How can a nanobody grip a helical surface where aromatic and aliphatic side chains lie among charged ones? It has to cover the greasy groups while leaving each charge with a partner or with access to water. The target here is large ribosomal subunit protein uL29 from Roseiflexus castenholzii.

Target sequence: MKADELRKLDNEQLRAKLKDCYEELFNLRFQQVMGKLTATGRPRMVRRDIARIKTILRERELGIES

Starting nanobody: EVQLVESGGGVVQPGGSLRLSCAASGFSISKANMYWYRQAAGIERELIASISLSGITKYVDSVKGRFTISRDNSENTMYLQMNSLRAEDTGLYYCTADRVSIYNASDPDKEYWGQGTLVTVSS

Predicted structure:
């Protein structure tokens, strides 16, 4: 999900998305253990989304971005 | 700086119990998924137990019913209670976390591991 799409969400929506991203990482790690992970690039994409969400939330906390 | 330190390993007899600790610093364990891995000689590290940031636990079949993962957010420490230990549980036990930092631009896939704690179940 691109940063401009994420910036349209309010803080509650961003925190819900953040939780969903971590839940996906949790499941992907288990899929890897079971040998069932076919989308090997997906964990990196999810981590990238987490970083973007955290950046937006921090900017709003500091008053840099609304 | 992110640091994970495992402790609590030792030598026990079959059927014995140990409690491992994973003390975290540099992040809050309440905001991360946390995992225990073990590595026996000649084998790759394998996931054995996990706890999500929301408290959901998962175990591989070989430890289910014998091992219990838990955490103490006030001590920022994860635990692994190991009961009914068997010879095949012998190995080096590591903890790790799904932690993502906006400041780790050089390696967004970087994983943080402890040094491990050795568990030996005597035959």
């Amino acid at each position: 999900m691109k940063a401009d799409e994420l910036r349209k969400l309010d803080n509650e929506q961003l925190r819900a998305k953040l939780k969903d991203c971590y839940e996906e990482l949790f499941n992907l790690r288990f899929q890897q253990v079971m040998g069932k992970l076919t989308a090997t690039g997906r964990p990196r994409m999810v981590r990238r989304d987490i970083a973007r969400i955290k950046t937006i939330l921090r900017e709003r906390e500091l008053g840099i971005e609304s | 700086e992110v640091q994970l330190v495992e402790s609590g390993g030792g030598v026990v007899q079959p059927g014995g119990s140990l409690r491992l600790s994973c003390a975290a610093s540099g992040f809050s364990i309440s905001k991360a998924n946390m995992y225990w891995y073990r590595q026996a000689a000649g084998i790759e590290r394998e996931l054995i137990a996990s706890i999500s940031l929301s408290g959901i636990t998962k175990y591989v079949d070989s430890v289910k019913g014998r091992f219990t993962i838990s955490r103490d957010n006030s001590e920022n420490t994860m635990y692994l209670q190991m009961n009914s230990l068997r010879a095949e549980d012998t190995g080096l036990y590591y903890c790790t976390a799904d932690r993502v930092s906006i400041y780790n631009a050089s390696d967004p896939d970087k994983e943080y591991w402890g040094q491990g704690t050795l568990v030996t179940v005597s035959s």

All structures here are computed, and every verdict on binding comes from a prediction about the interface rather than a measurement. Numbering runs sequentially along each chain, not by an antibody scheme. Mutations are always in the binder, whose variable loops are CDR1, CDR2 and CDR3. Each round starts from the best design so far and is judged against it.

## Round 1

Binder Y35 rests against target F26 and R29, while D109 forms salt bridges with target R44 and R47. What do Y35L and D109L do?

Prediction: The pair is predicted to be strongly deleterious and is dropped. No reliable binding pose emerges, plausibly because leucine replaces neither the broad ring nor the negative charge.

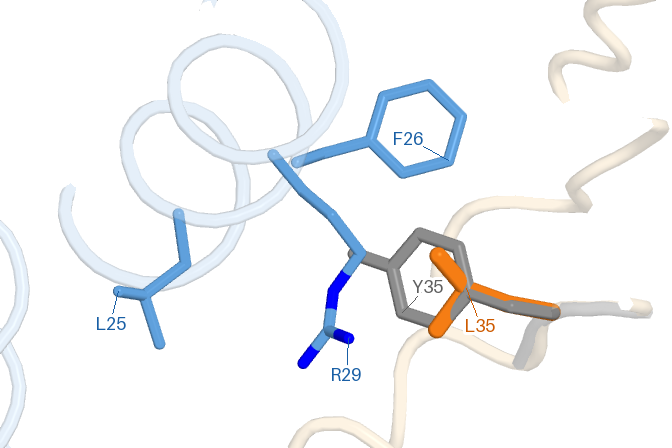
Y35L laid onto the earlier pose near target L25, F26 and R29, with the old side chain gray, the new one orange and target residues blue. Only one of the repeated predictions is pictured each time, with dashes for its possible hydrogen bonds; some don't hold up in repeat predictions, and the text doesn't count them.

## Round 2

Binder K31 grazes target Y22. N33 hydrogen-bonds to that residue's backbone and touches target F26, and D98 meets target Y22 and L25 and pairs with R29. How do K31D, N33L and D98F fare?

Prediction: The variant is predicted to bind more tightly, and all three mutations are kept. D31 has no lasting contact, L33 touches target F26, and F98 only brushes target Y22. The pose shifts, however, and binder S52, L53 and S54 gain hydrogen bonds to target E23. This new seating may explain the gain, though no single mutation can be credited.

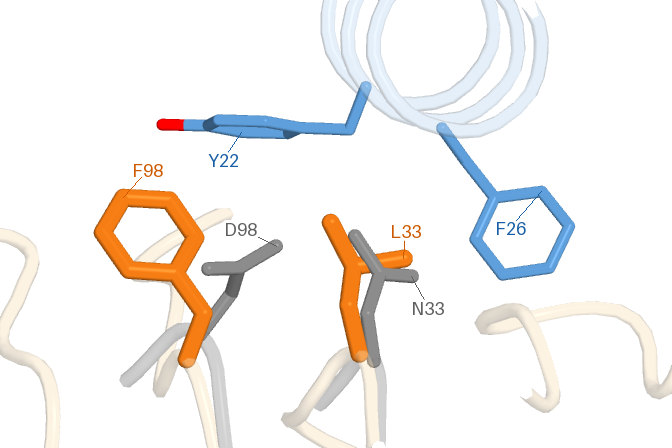
D98F and N33L near target Y22 and F26, with the old binder laid onto the new pose.

## Round 3

Binder V100 now lies against target Y22, and N104 skims target E61. What follows from V100M and N104Y?

Prediction: This design is predicted to bind more weakly and is set aside. M100 and Y104 keep much the same contacts, while binder V60 loses target F30 and other contacts form elsewhere. These changes do not clearly explain the decline.

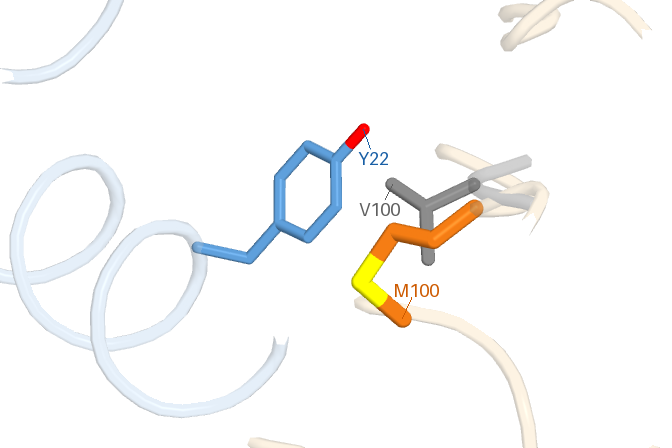
V100M beside target Y22.

## Round 4

Binder I56 lightly touches target E23 and F26, and K58 lies across target F26 and F30, hydrogen-bonding to N27. Binder Y103 leans on target R15, and N104 grazes target E61. What is the effect of I56R, K58L, Y103G and N104S?

Prediction: The set is predicted to be deleterious and is not kept. R56 takes over the bond to target N27, and L58 retains both rings. G103 scarcely reaches target R15, and S104 has no stable partner. Removing the tyrosine ring and loosening CDR3 with glycine may be the cost.

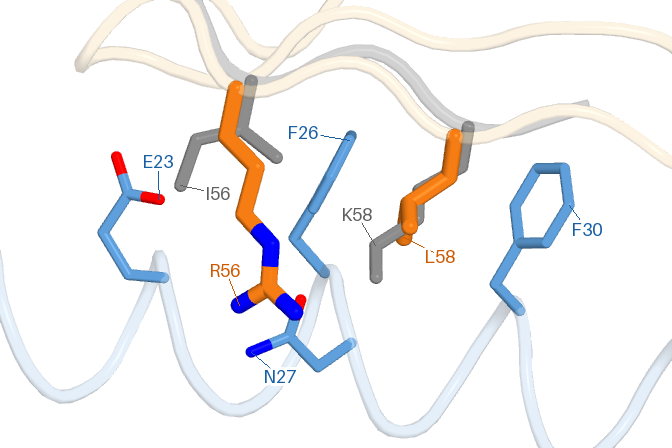
K58L and I56R with target E23, F26, N27 and F30.

## Round 5

Binder V100 and D109 both contact target Y22, and D109 also hydrogen-bonds to it and forms a salt bridge with target K54. What happens with V100F and D109I?

Prediction: The variant is predicted to bind far more weakly and is discarded. It has no dependable pose. Isoleucine cannot make the aspartate's polar bonds, and phenylalanine may crowd target Y22, so either could be responsible.

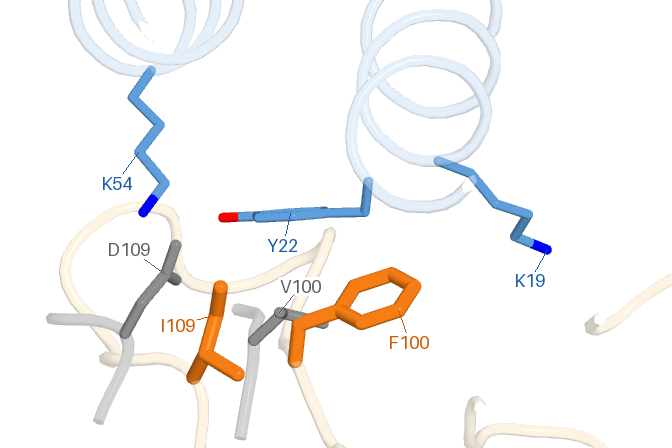
D109I and V100F with target K19, Y22 and K54.

## Round 6

Binder L33 touches target F26, and K58 engages target F26, N27 and F30. Binder N104 skims target E61, while A105 nestles against target K54, L57 and R58. How do L33F, K58L, N104P and A105S compare?

Prediction: Together they are predicted to be neutral, so the best design so far stands. F33 spreads over target Y22, E23 and F26, and L58 holds both rings without the hydrogen bond. P104 has no lasting contact, and S105 retains only target L57. Gains and losses may cancel.

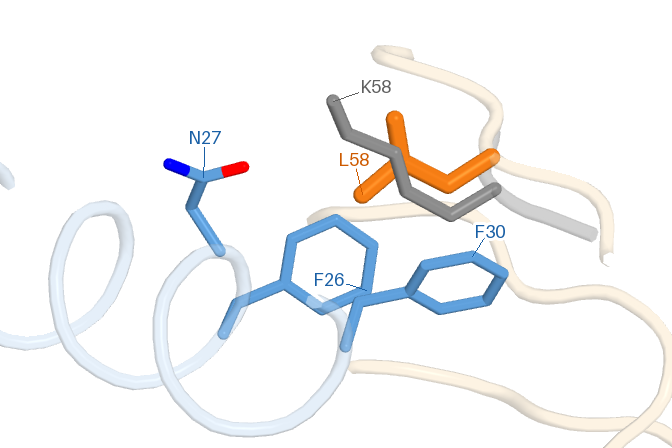
K58L with target F26, N27 and F30.

## Round 7

Binder Y59 brushes target F30 and M34. I102 lies among target R15, L18, K19 and Y22, with a backbone hydrogen bond to R15. Binder S106 hydrogen-bonds to target E61, and D109 holds target Y22 and K54. What do Y59F, I102Q, S106D and D109Y do?

Prediction: They are predicted to be strongly deleterious, and none is retained. No convincing pose is found. Possible causes include a polar glutamine in a greasy spot, a new negative charge beside target E61, and the loss of the salt bridge.

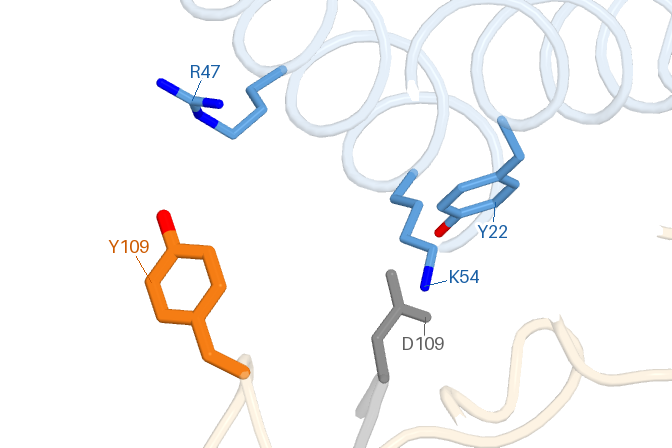
D109Y laid onto the earlier pose near target Y22, R47 and K54.

## Round 8

Binder K58 covers target F26 and F30 and bonds to N27, whereas binder R99 has no regular target partner. What comes of K58L and R99L?

Prediction: The pair is predicted to be neutral and is not adopted. L58 still covers both rings, and L99 remains unengaged. This suggests that the lysine contributes mainly through its hydrocarbon stem, which leucine can imitate.

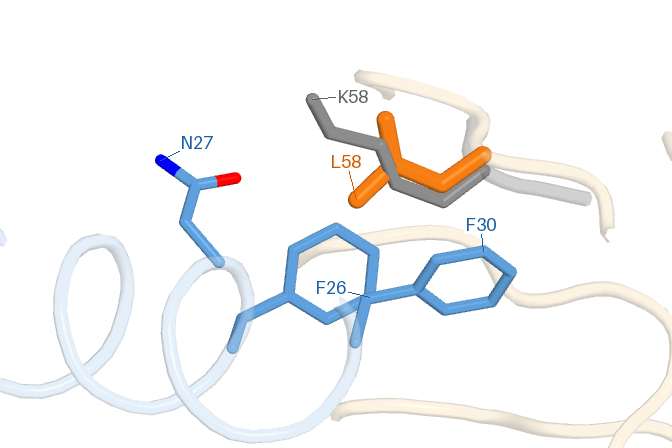
K58L beside target F26, N27 and F30.

## Round 9

Binder L33 sits against target F26, and D109 bonds to target Y22 and K54. How does the design respond to L33K and D109W?

Prediction: It is predicted to bind much more weakly, and both mutations are dropped. No trustworthy pose remains. Lysine may bury an unpaired charge, while tryptophan puts bulk where a salt bridge was. Every variant lacking D109 so far loses its pose, although each also carries other mutations.

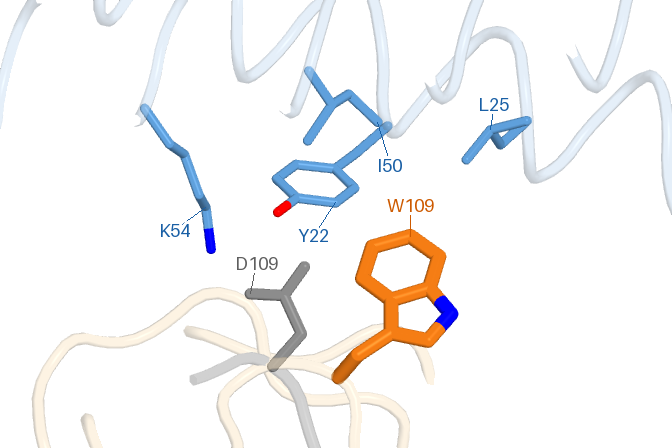
D109W laid onto the earlier pose near target Y22, L25, I50 and K54.

## Round 10

Binder K58 contacts target F26, N27 and F30, and A105 lies against target K54, L57 and R58. What is expected of K58L with A105P?

Prediction: The pair is predicted to be beneficial and is carried forward. L58 keeps the two rings but gives up the hydrogen bond, and P105 keeps the alanine's partners, so added contacts do not explain the gain. Since K58L appears in two neutral variants, proline is the likelier contributor, perhaps by stiffening CDR3 in its bound shape.

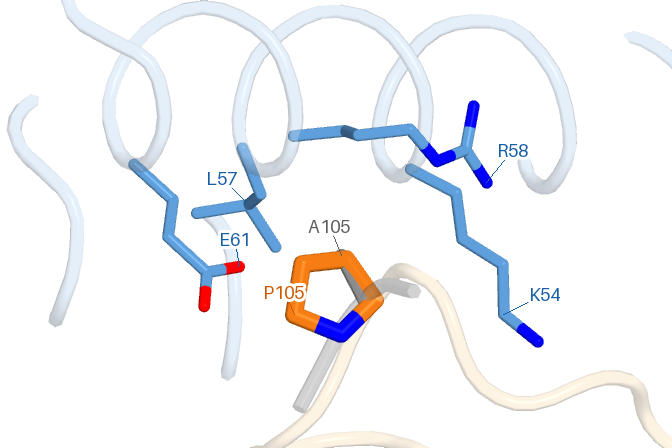
A105P with target K54, L57, R58 and E61.

## Round 11

Binder V100 rests on target Y22. The other contacts at stake are faint: Y59 with target F30, S101 with target L18, Y22 and K54, and binder E111 with target R29. What follows from Y59R, V100Y, S101T and E111D?

Prediction: This combination is predicted to be strongly deleterious and is discarded. It cannot be placed reliably on the target. Larger side chains at 100 and 101 may crowd target Y22, but the cause is unresolved.

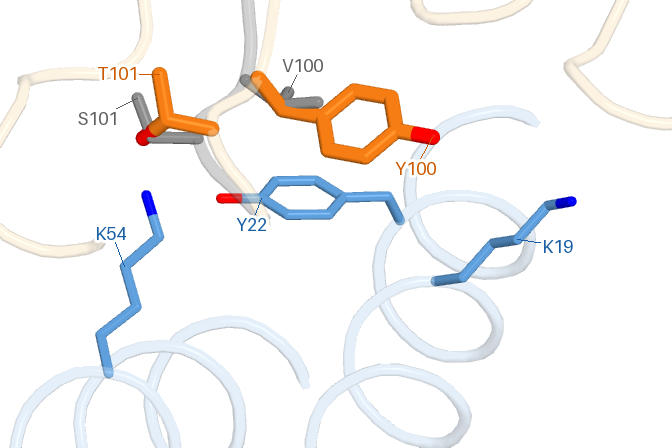
V100Y and S101T with target K19, Y22 and K54.

## Round 12

Binder L33 touches target F26, and R99 has no stable contact. Binder S106 skims target R58 and E61, and binder E111 just reaches target R29. How do L33N, R99V, S106G and E111D fare?

Prediction: The variant is predicted to bind more tightly and becomes the best design so far. N33 restores the hydrogen bond to the backbone of target Y22, and D111 forms a salt bridge with target R29, which loses its bond to binder Y37. V99 is unengaged, G106 grazes target R58, and binder D107 gains a backbone hydrogen bond to target K54. The new polar bonds probably outweigh those lost.

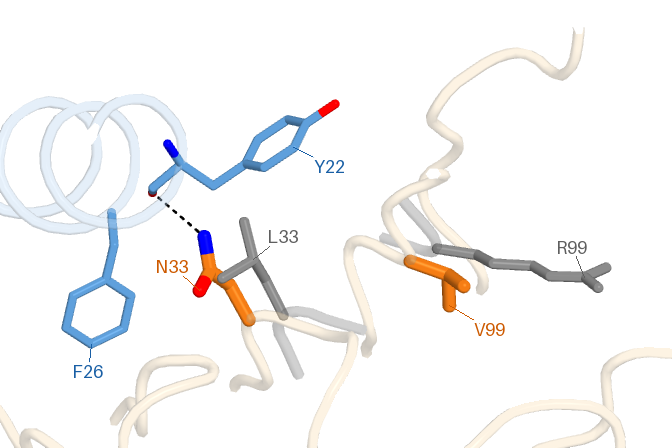
L33N and R99V with target Y22 and F26.

## Round 13

Binder I56 brushes target E23 and F26, and V100 meets target Y22. Binder I102 contacts target R15, L18, K19 and Y22. What do I56H, V100Y and I102D do?

Prediction: The three are predicted to be deleterious together and are left behind. H56 stays peripheral, and Y100 reaches target L18 as well as Y22. D102 trades the isoleucine's contacts for a salt bridge with target R15, while binder P105 loses target K54 and L57. An exposed ion pair seems a poor substitute for nonpolar burial.

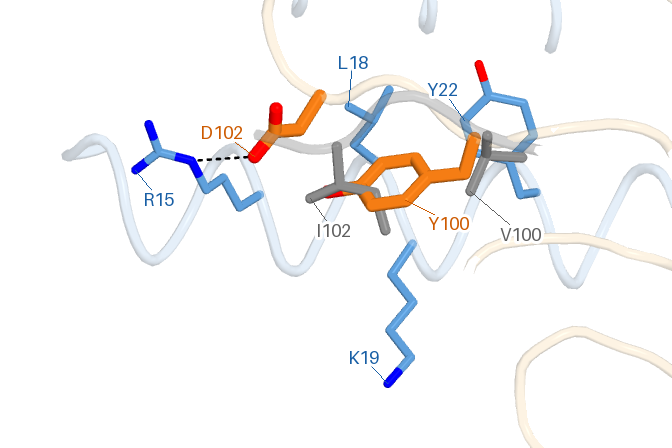
I102D and V100Y with target R15, L18, K19 and Y22.

## Round 14

Binder I51 grazes target F26, I102 spans the target helix from R15 to Y22, and binder Y103 leans on target R15. What happens with I51K, I102M and Y103W?

Prediction: The design is predicted to bind far more weakly and is rejected. K51 still only grazes target F26, but the pose shifts. M102 and W103 move to target K54, and binder P105 loses target K54, L57 and R58. The original residues may help keep CDR3 aligned on the helices.

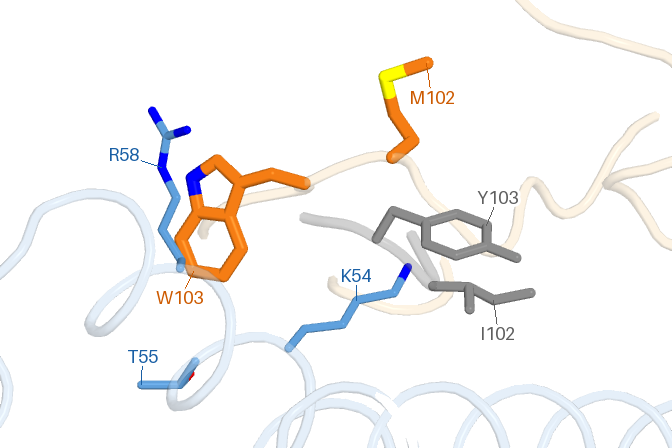
I102M and Y103W near target K54, T55 and R58, with the old binder laid onto the new pose.

## Round 15

Binder N33 bonds to the backbone of target Y22 and touches F26. Binder Y35 covers target F26 and R29, and P105 meets target K54, L57 and R58. What is the effect of N33Y, Y35L and P105L?

Prediction: The set is predicted to be strongly deleterious and is not kept. Y33 contacts target Y22, E23 and F26, bonding to the E23 backbone. However, L35 loses target R29, L105 loses target K54, and binder L58 slips off target F26. A ring at 33 appears tolerated in round 6, which casts more suspicion on the two new leucines.

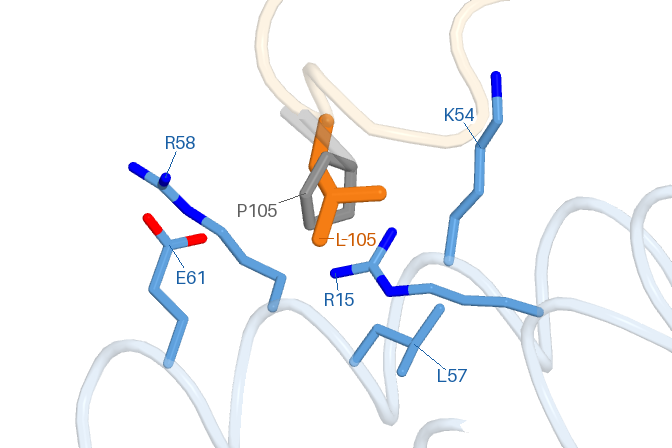
P105L with target R15, K54, L57, R58 and E61.

## Round 16

Binder N33 engages target Y22 and F26, and P105 sits against target K54, L57 and R58. Binder V99 and P108 lack lasting target contacts. How do N33H, V99L, P105A and P108D compare?

Prediction: This variant is predicted to bind more weakly and is dropped. H33 keeps the backbone hydrogen bond, A105 keeps the proline's partners, and L99 and D108 stay unengaged. The contacts explain little, but removing two prolines may make CDR3 floppier, consistent with round 10.

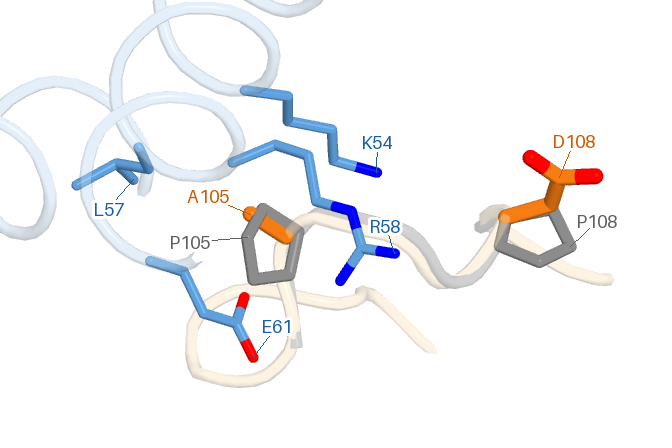
P105A and P108D with target K54, L57, R58 and E61.

## What the target asks of a binder

The best design overall comes from round 12 and is predicted to bind far more tightly than the start. It carries K31D, K58L, D98F, R99V, A105P, S106G and E111D, with position 33 back to asparagine.

Final nanobody: EVQLVESGGGVVQPGGSLRLSCAASGFSISDANMYWYRQAAGIERELIASISLSGITLYVDSVKGRFTISRDNSENTMYLQMNSLRAEDTGLYYCTAFVVSIYNPGDPDKDYWGQGTLVTVSS

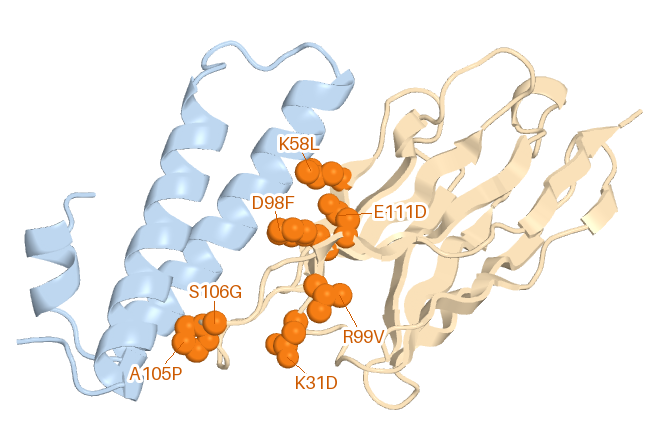
The final complex, with the target pale blue, the binder pale orange and side chains that differ from the start as orange spheres.

The predictions favor a binder that covers the target's exposed rings. Binder Y35, L47, L58 and V60 surround target F26 and F30, while binder L53, F98, V100 and I102 gather around target Y22. Position 58 appears to need only a hydrocarbon surface, positions 100 and 102 do best with compact, branched side chains, and proline suits position 105 against target K54, L57 and R58.

They also favor well-placed polar partners: binder N33 for the backbone of target Y22, binder S52 and S54 for target E23, and aspartates at 109 and 111 for target K54 and R29 respectively.

The predictions disfavor hydrophobic or aromatic replacements for D109, larger residues at 100, polar residues at 102, lysine at 33, and loss of the tyrosines at 35 and 103. Because every round combines mutations, each of these preferences remains an inference.